User: The target is a WYL domain-containing protein from Anaerolineaceae.

Target sequence: MLRSPFWEEIQRAVYEDRMIKAKYENFDGEIGERILAPYSLVCKSSVWYLLAEHDGELRTYRVNRFHSVRLLEGTFTRRPDFDLPTYWRAQARNFDNLPSGYRCTLRIHPERILFIKTLMPGRWELVADEEDKGWKTISLSMDSELQAKMLIFGLVGDVEVVEPGELKEAVAAQAREVLKQLT

Starting binder sequence: PRRRPIPFIVEVLGLEYLVPFGDPEAAERRADEIEDPEAAEEIREFAADFREFERRDEERRRR

This is the structural model for those sequences.
């Protein structure tokens, strides 16, 4: 897990209620400059998010998509009704409606579906029922390639990567490294 | 500068842990209560990040 090069600026802004001027890359790769009022941080599956107000609206930003962060002298007044658990749970529902950070398609043993339902509620969908043996093809909306690899290794023997091809390659490369370290 | 606790969330495998930001001793105590070692480690790493932030902030003010 690598910290953003702007981690100190972000922490300070949240701690001191200070505004930031930041360049942010949206999911489509477009970089825009924004003035934000940072409220709090969330770590979800090893991915850090900044909850910040932009133009009067609270939004969720992935910390690793900031290309620059500069701490401004101005401060902001937090909304008195902000409650982090309530806000984050509402945002968690919206993750199903946001462009995913990383999509993958897996073929998975049917006995593992309950595990997926439990760990990834609202972030998976059935794409196909495989005939014979009942394997399922599912699409997953993951937070990162790392999260996908962790899930795949946790299910070794009961999962097959269908796409993307680079995920197959990454899993294979990591498996070879594990074997090398064990041997 | 303000040193108030501001809550943040660590979520691992669908479990949410509410952790005080700005109070690394409290965060470390919280981590000691958590059975999931990966969640506990994330919280301890965050506390260490904040201690480093405090250290650098103190040095900056002395310059």
């Amino acid at each position: 897990m690598l910290r953003s090069p702007f981690w100190e600026e972000i922490q300070r802004a949240v701690y001191e209620d200070r505004m930031i001027k930041a360049k942010y890359e949206n999911f489509d790769g477009e970089i825009g400059e924004r003035i934000l009022a940072p409220y709090s941080l969330v770590c979800k599956s090893s991915v850090w998010y900044l909850l910040a107000e932009h133009d009067g609206e609270l939004r969720t930003y992935r910390v690793n998509r900031f290309h620059s962060v500069r701490l401004l002298e101005g401060t902001f007044t937090r909304r008195p009704d902000f409650d982090l658990p309530t806000y984050w749970r509402a945002q968690a529902r919206n993750f199903d409606n946001l462009p995913s950070g990383y999509r993958c398609t897996l073929r998975i043993h049917p006995e593992r579906i309950l595990f997926i339902k439990t760990l990834m509620p609202g972030r998976w969908e059935l794409v196909a029922d495989e005939e014979d043996k009942g394997w399922k093809t599912i699409s997953l909306s993951m937070d990162s390639e790392l999260q996908a690899k962790m899930l795949i290794f946790g299910l070794v023997g009961d999962v097959e990567v269908v796409e993307p091809g680079e995920l197959k390659e990454a899993v294979a490369a990591q498996a070879r490294e594990v074997l090398k370290q064990l041997t | 500068p303000r040193r108030r606790p501001i809550p943040f969330i660590v979520e691992v495998l669908g479990l949410e842990y509410l952790v005080p930001f700005g109070d690394p001793e409290a965060a470390e105590r919280r981590a000691d209560e958590i059975e999931d070692p990966e969640a506990a480690e994330e919280i301890r790493e965050f506390a260490a990040d904040f201690r480093e932030f405090e250290r650098r902030d103190e040095e900056r003010r002395r310059r």

Expert: All structures and binding effects here are inferred by computation rather than observed.

User: Suppose Glu42→Asp were introduced into the binder. What would happen to its binding?

Expert: Probably little change. In the binder's second helix, Glu42 touches the target's Met1 and hydrogen-bonds to Ser46. The shorter Asp rests against Cys43 instead, so those original contacts appear dispensable. The starting design stays.

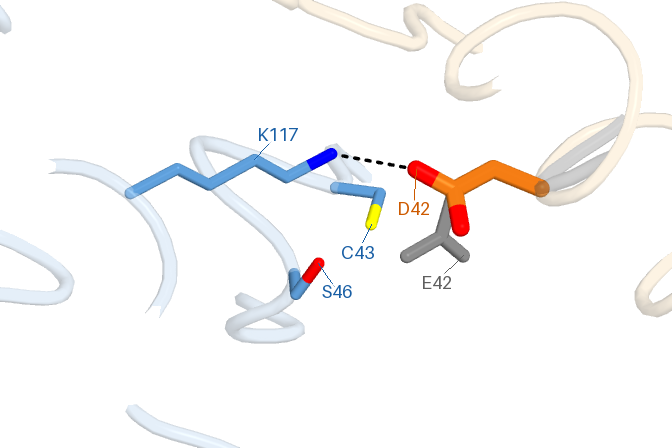
Glu42→Asp near the target's Cys43, Ser46 and Lys117, with the old binder overlaid on the new pose (old side chain gray, new orange, target residues blue). Throughout, dashed lines are the polar contacts of just the one model drawn; the text goes by what most predictions agree on, which may be fewer bonds.

User: Can you tell me whether Leu13→Phe improves or worsens binding?

Expert: Neither; it looks neutral in the prediction. This binder loop residue trades the target's Leu119 for Trp124. One hydrophobic contact seems as good as the other, and Leu is retained.

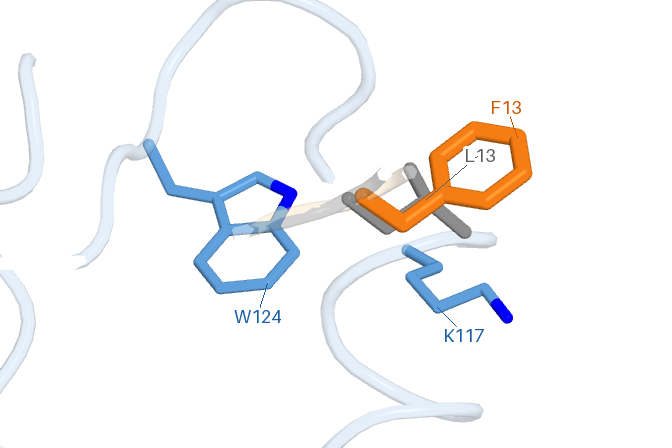
Leu13→Phe near the target's Lys117 and Trp124, with the old binder overlaid on the new pose.

User: Classify the effect of Gly22→Val on binding as increased, decreased or unchanged.

Expert: Decreased, by prediction, so Gly stays. It only grazes the target's Tyr15, yet with Val the binder cannot be placed reliably. That faint contact explains little; the loop may need glycine's small size or backbone freedom.

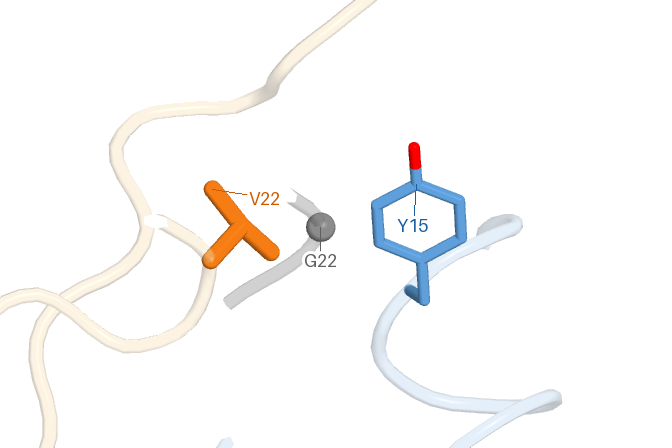
Gly22→Val beside the target's Tyr15.

User: Does Phe53→Val leave the binder's affinity intact?

Expert: Yes, predicted affinity is intact. From the binder's second helix, Val lies against the target's Glu8 and Arg12 just as Phe does. The ring seems unnecessary there, but with no gain, Phe remains.

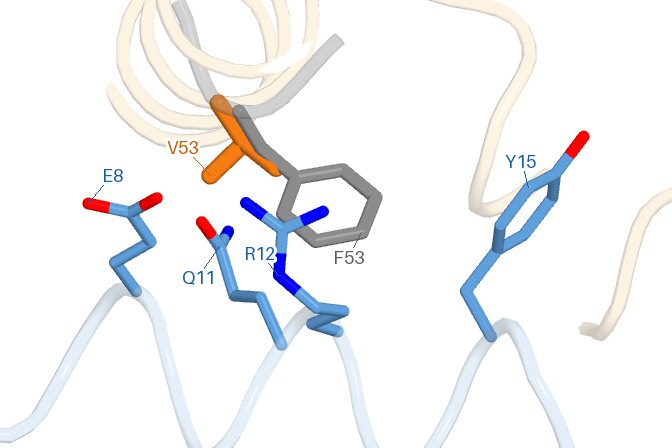
Phe53→Val facing the target's Glu8, Gln11, Arg12 and Tyr15.

User: Explain whether Glu11→Arg gains or loses affinity compared with the best design so far.

Expert: It is predicted to lose affinity and is dropped. Glu11, in the binder's first strand, makes backbone hydrogen bonds with the target's Cys43 and Ser45 and a salt bridge with Lys44. Arg yields no dependable complex, perhaps because it brings a long, positive side chain beside that lysine.

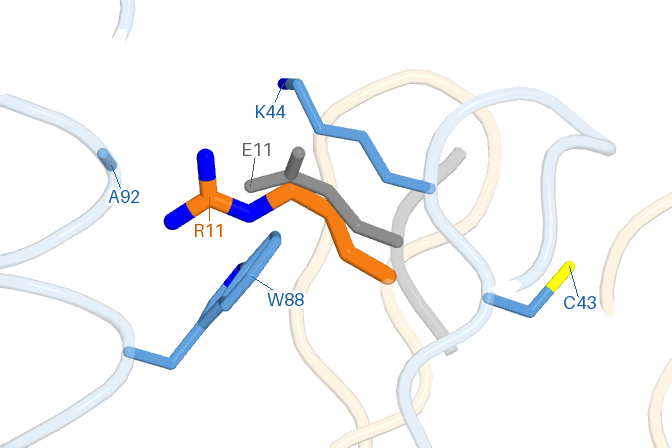
Glu11→Arg overlaid on the earlier design's pose, near the target's Cys43, Lys44 and Trp88.

User: Suppose the binder carried Phe21→Val. What would happen?

Expert: Binding would probably weaken, so Phe stays. Its ring reaches from a binder loop to Gln11 and Tyr15 on a target helix. With Val the binding arrangement becomes uncertain, plausibly because a short side chain cannot cover that surface.

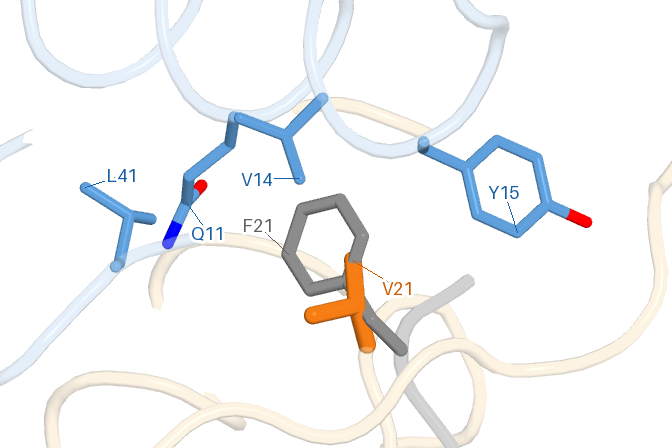
Phe21→Val by the target's Gln11, Val14, Tyr15 and Leu41.

User: Does Pro7→Glu improve or worsen binding?

Expert: It improves predicted binding, making this the best design so far. Both residues hydrogen-bond through the backbone to the target's Ser40. Elsewhere, the binder's Phe21 gains contact with the target's Leu41, while the binder's Glu42 loses its bond to Ser46. Removing proline may let the first strand settle better, though the contacts don't establish that.

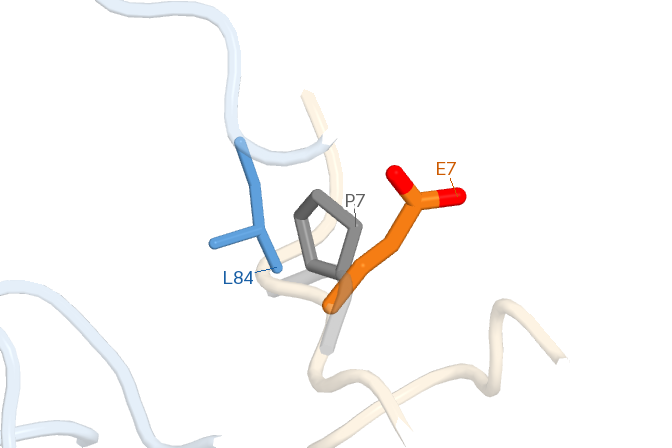
Pro7→Glu, shown with the target's Leu84.

User: Would you classify binding with Ile9→Leu as increased, decreased or unchanged?

Expert: Increased, in the prediction, and Leu is carried forward. Like Ile, it pairs its backbone with the target's Leu41 and Cys43 and nestles against Val42, Leu84 and Trp88. The binder's Leu18 now also reaches the target's Leu84. Moving the side chain's branch outward may give this hydrophobic cluster a better fit.

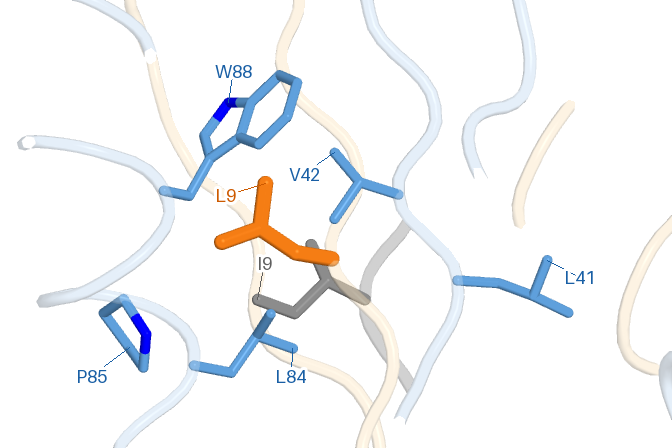
Ile9→Leu among the target's Leu41, Val42, Leu84, Pro85 and Trp88.

User: Does Glu45→Met leave affinity intact?

Expert: Predicted affinity actually increases, and Met joins the best design so far. This second-helix position gives up a salt bridge with the target's Arg3 for a glancing touch on Met1. The contacts don't account for the gain.

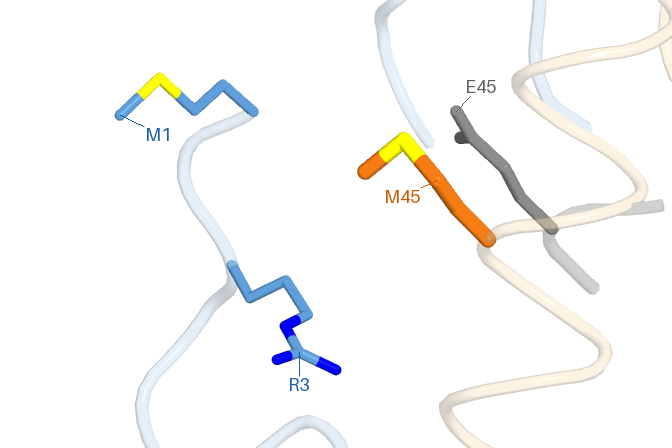
Glu45→Met near the target's Met1 and Arg3.

User: Does Phe8→Leu/Leu9→Lys/Glu11→Asp/Phe53→Tyr gain or lose affinity?

Expert: It loses a great deal of predicted affinity and is discarded. Beforehand, the binder's Phe8 rests on the target's Trp48, Leu9 fills the hydrophobic patch, Glu11 contacts Lys44 and Trp88, and Phe53 meets Glu8 and Arg12. Afterward, no credible complex emerges. Burying a charged Lys at position 9 is a likely problem, but no mutation is isolated.

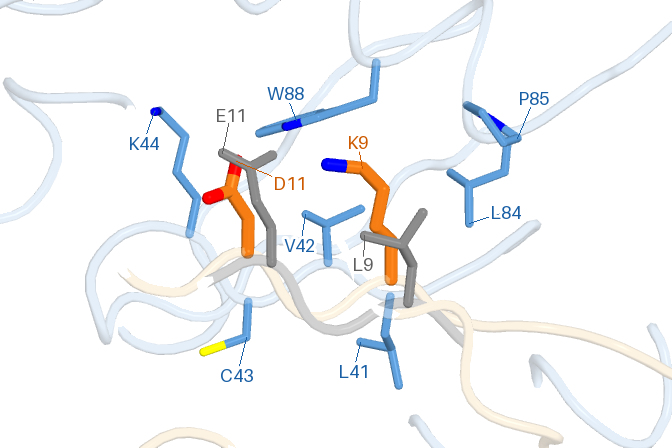
Leu9→Lys and Glu11→Asp near the target's Val42, Lys44, Leu84 and Trp88.

User: Suppose Pro1→Arg/Leu13→Gly/Phe21→Tyr/Glu54→Asn were introduced. What would happen to binding?

Expert: It would likely improve, and all four are carried forward. The binder's Tyr21 keeps Phe's contacts with the target's Val14, Tyr15 and Leu41 and adds a hydrogen bond to the Gln11 backbone. Gly13 gives up Leu's contacts, by now with the target's Ile113 and Trp124. Binder positions 1 and 54 have no lasting contact before or after. The tyrosine hydroxyl is an appealing explanation, but the credit belongs to the group.

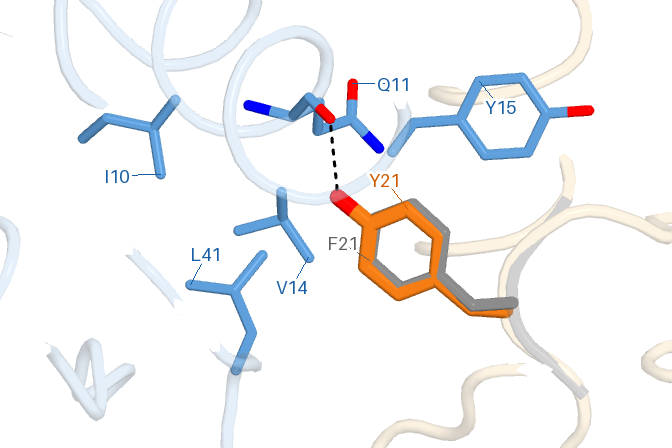
Phe21→Tyr beside the target's Gln11, Val14, Tyr15 and Leu41.

User: Can you tell me whether Leu9→Phe improves or worsens binding?

Expert: It worsens predicted binding sharply, so Leu stays. Leu fits against the target's Val42, Leu84 and Trp88, whereas Phe leaves the binder's position unresolved. A rigid ring is probably too bulky there and may disturb the adjoining strand pairing.

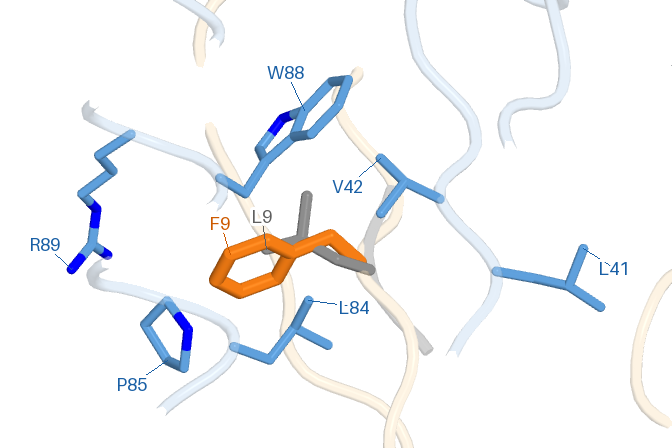
Leu9→Phe among the target's Val42, Leu84, Pro85 and Trp88.

User: Classify the effect of Arg3→Pro/Glu7→Pro/Leu9→Ile/Arg56→Glu on binding.

Expert: Greatly decreased, by prediction, so none is kept. Binder positions 7 and 9 hold their contacts, but reverting them undoes two earlier gains, and the binder's Leu18 loses the target's Leu84. Pro3 only brushes the target's Tyr15, where Arg sat against it, and Glu56 forfeits the salt bridge to the target's Glu8. Their shares of the loss cannot be separated.

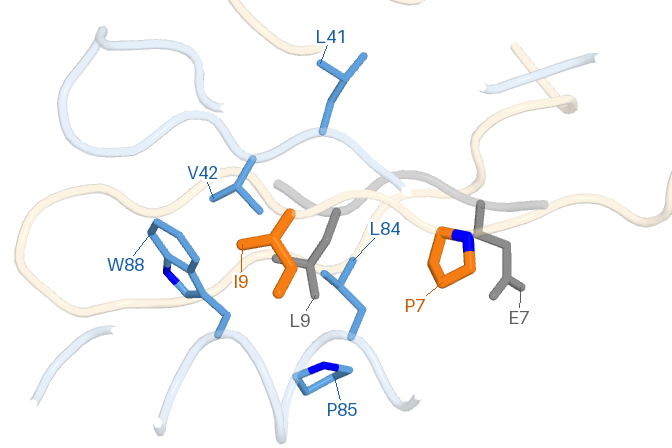
Leu9→Ile and Glu7→Pro near the target's Leu41, Val42, Leu84 and Trp88.

User: Does Glu52→Arg leave affinity intact?

Expert: Yes, predicted affinity holds, and the candidate is not adopted. Neither side chain at this second-helix position steadily engages the target. Other contacts shift without net effect: the binder's Glu42 gains a salt bridge to the target's Arg3, while the binder's Glu38 loses one to Lys117.

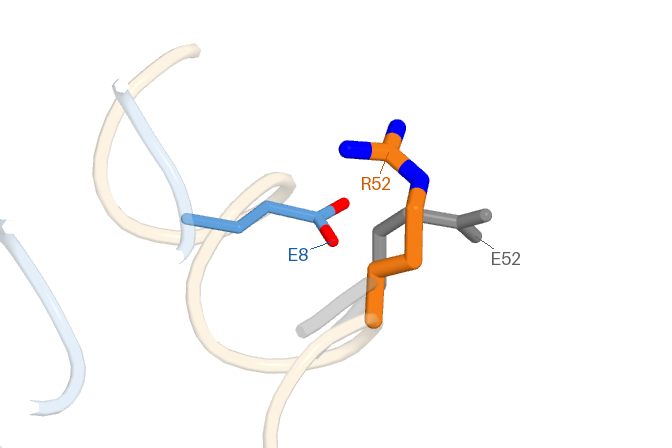
Glu52→Arg, shown with the target's Glu8.

User: Explain whether Ile6→Pro gains or loses affinity.

Expert: It is expected to lose affinity, so Ile stays. Just before the binder's first strand, Ile covers the target's Val14 and Tyr15; Pro reaches only Tyr15. The binder's Glu7 also loses its bond to Ser40, and its Arg3 leaves Tyr15. Proline may distort the approach to the strand, and a new backbone bond between the binder's Gly13 and the target's Leu126 apparently cannot compensate.

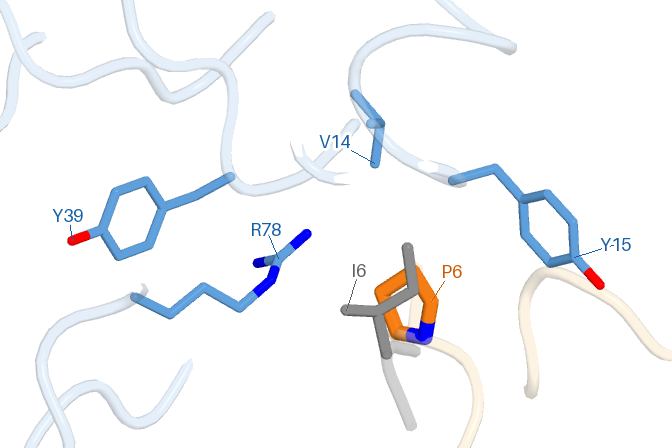
Ile6→Pro near the target's Val14, Tyr15, Tyr39 and Arg78.

User: Suppose Leu9→Tyr were introduced. What would happen?

Expert: Binding would probably weaken severely, and Leu is retained. Its fit against the target's Val42, Leu84 and Trp88 gives way to no trustworthy arrangement. Together with Phe, this suggests the site lacks room for an aromatic ring.

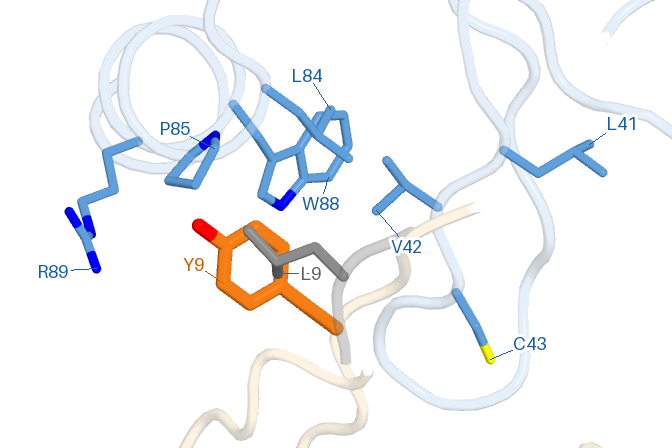
Leu9→Tyr among the target's Val42, Leu84, Trp88 and Arg89.

User: Does Glu11→Gln improve or worsen binding?

Expert: Neither; it is predicted to be neutral, and Glu stays. Gln loses the salt bridge but still lies against the target's Lys44, hydrogen-bonds to Trp88 and pairs with Cys43 and Ser45. The negative charge therefore seems optional, and Arg's trouble more likely came from its positive charge or size.

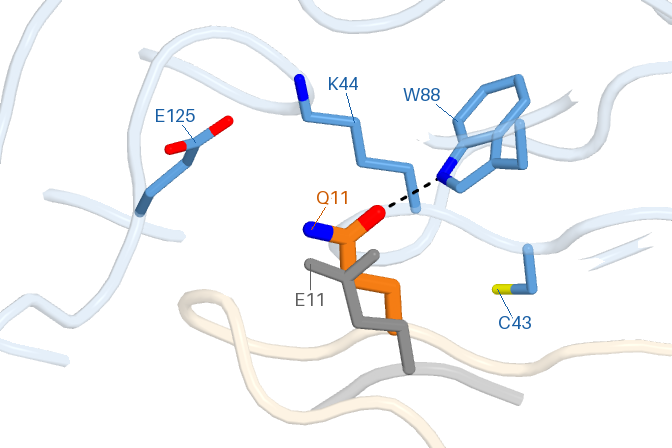
Glu11→Gln near the target's Cys43, Lys44, Trp88 and Glu125.

User: Which design is best overall?

Expert: The one combining Pro1→Arg/Pro7→Glu/Ile9→Leu/Leu13→Gly/Phe21→Tyr/Glu45→Met/Glu54→Asn. It is predicted to bind far better than the start, with a confidently modelled interface.

Final sequence: RRRRPIEFLVEVGGLEYLVPYGDPEAAERRADEIEDPEAAEEIRMFAADFREFNRRDEERRRR

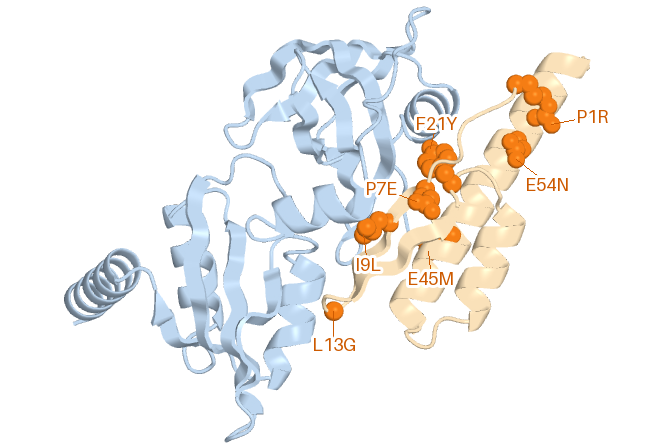
The whole final complex, with the target pale blue, the binder pale orange and side chains that differ from the start as orange spheres.

User: What does this target want from a binder?

Expert: The predictions favor a binder strand that pairs with the target from Ser40 to Ser45. Along it, they prefer Glu over Pro at position 7, Leu at 9 against the target's Val42, Leu84 and Trp88, and Glu or Gln at 11 beside Lys44. The target's Val14 and Tyr15 suit the binder's Ile6 and an aromatic residue at 21, followed by Gly22.

The binder's second helix sets Phe46 against the target's Trp7, Leu41 and Trp48, and Asp49, Arg56 and Asp57 opposite the target's Arg3, Glu8 and Arg12, though none of those binder residues is tested alone. Met is favored over Glu at 45, while binder positions 13, 42, 52 and 53 tolerate the changes tried.

The predictions argue against aromatic rings and probably Lys at 9, Arg at 11, Pro at 6, and Val at 21 or 22.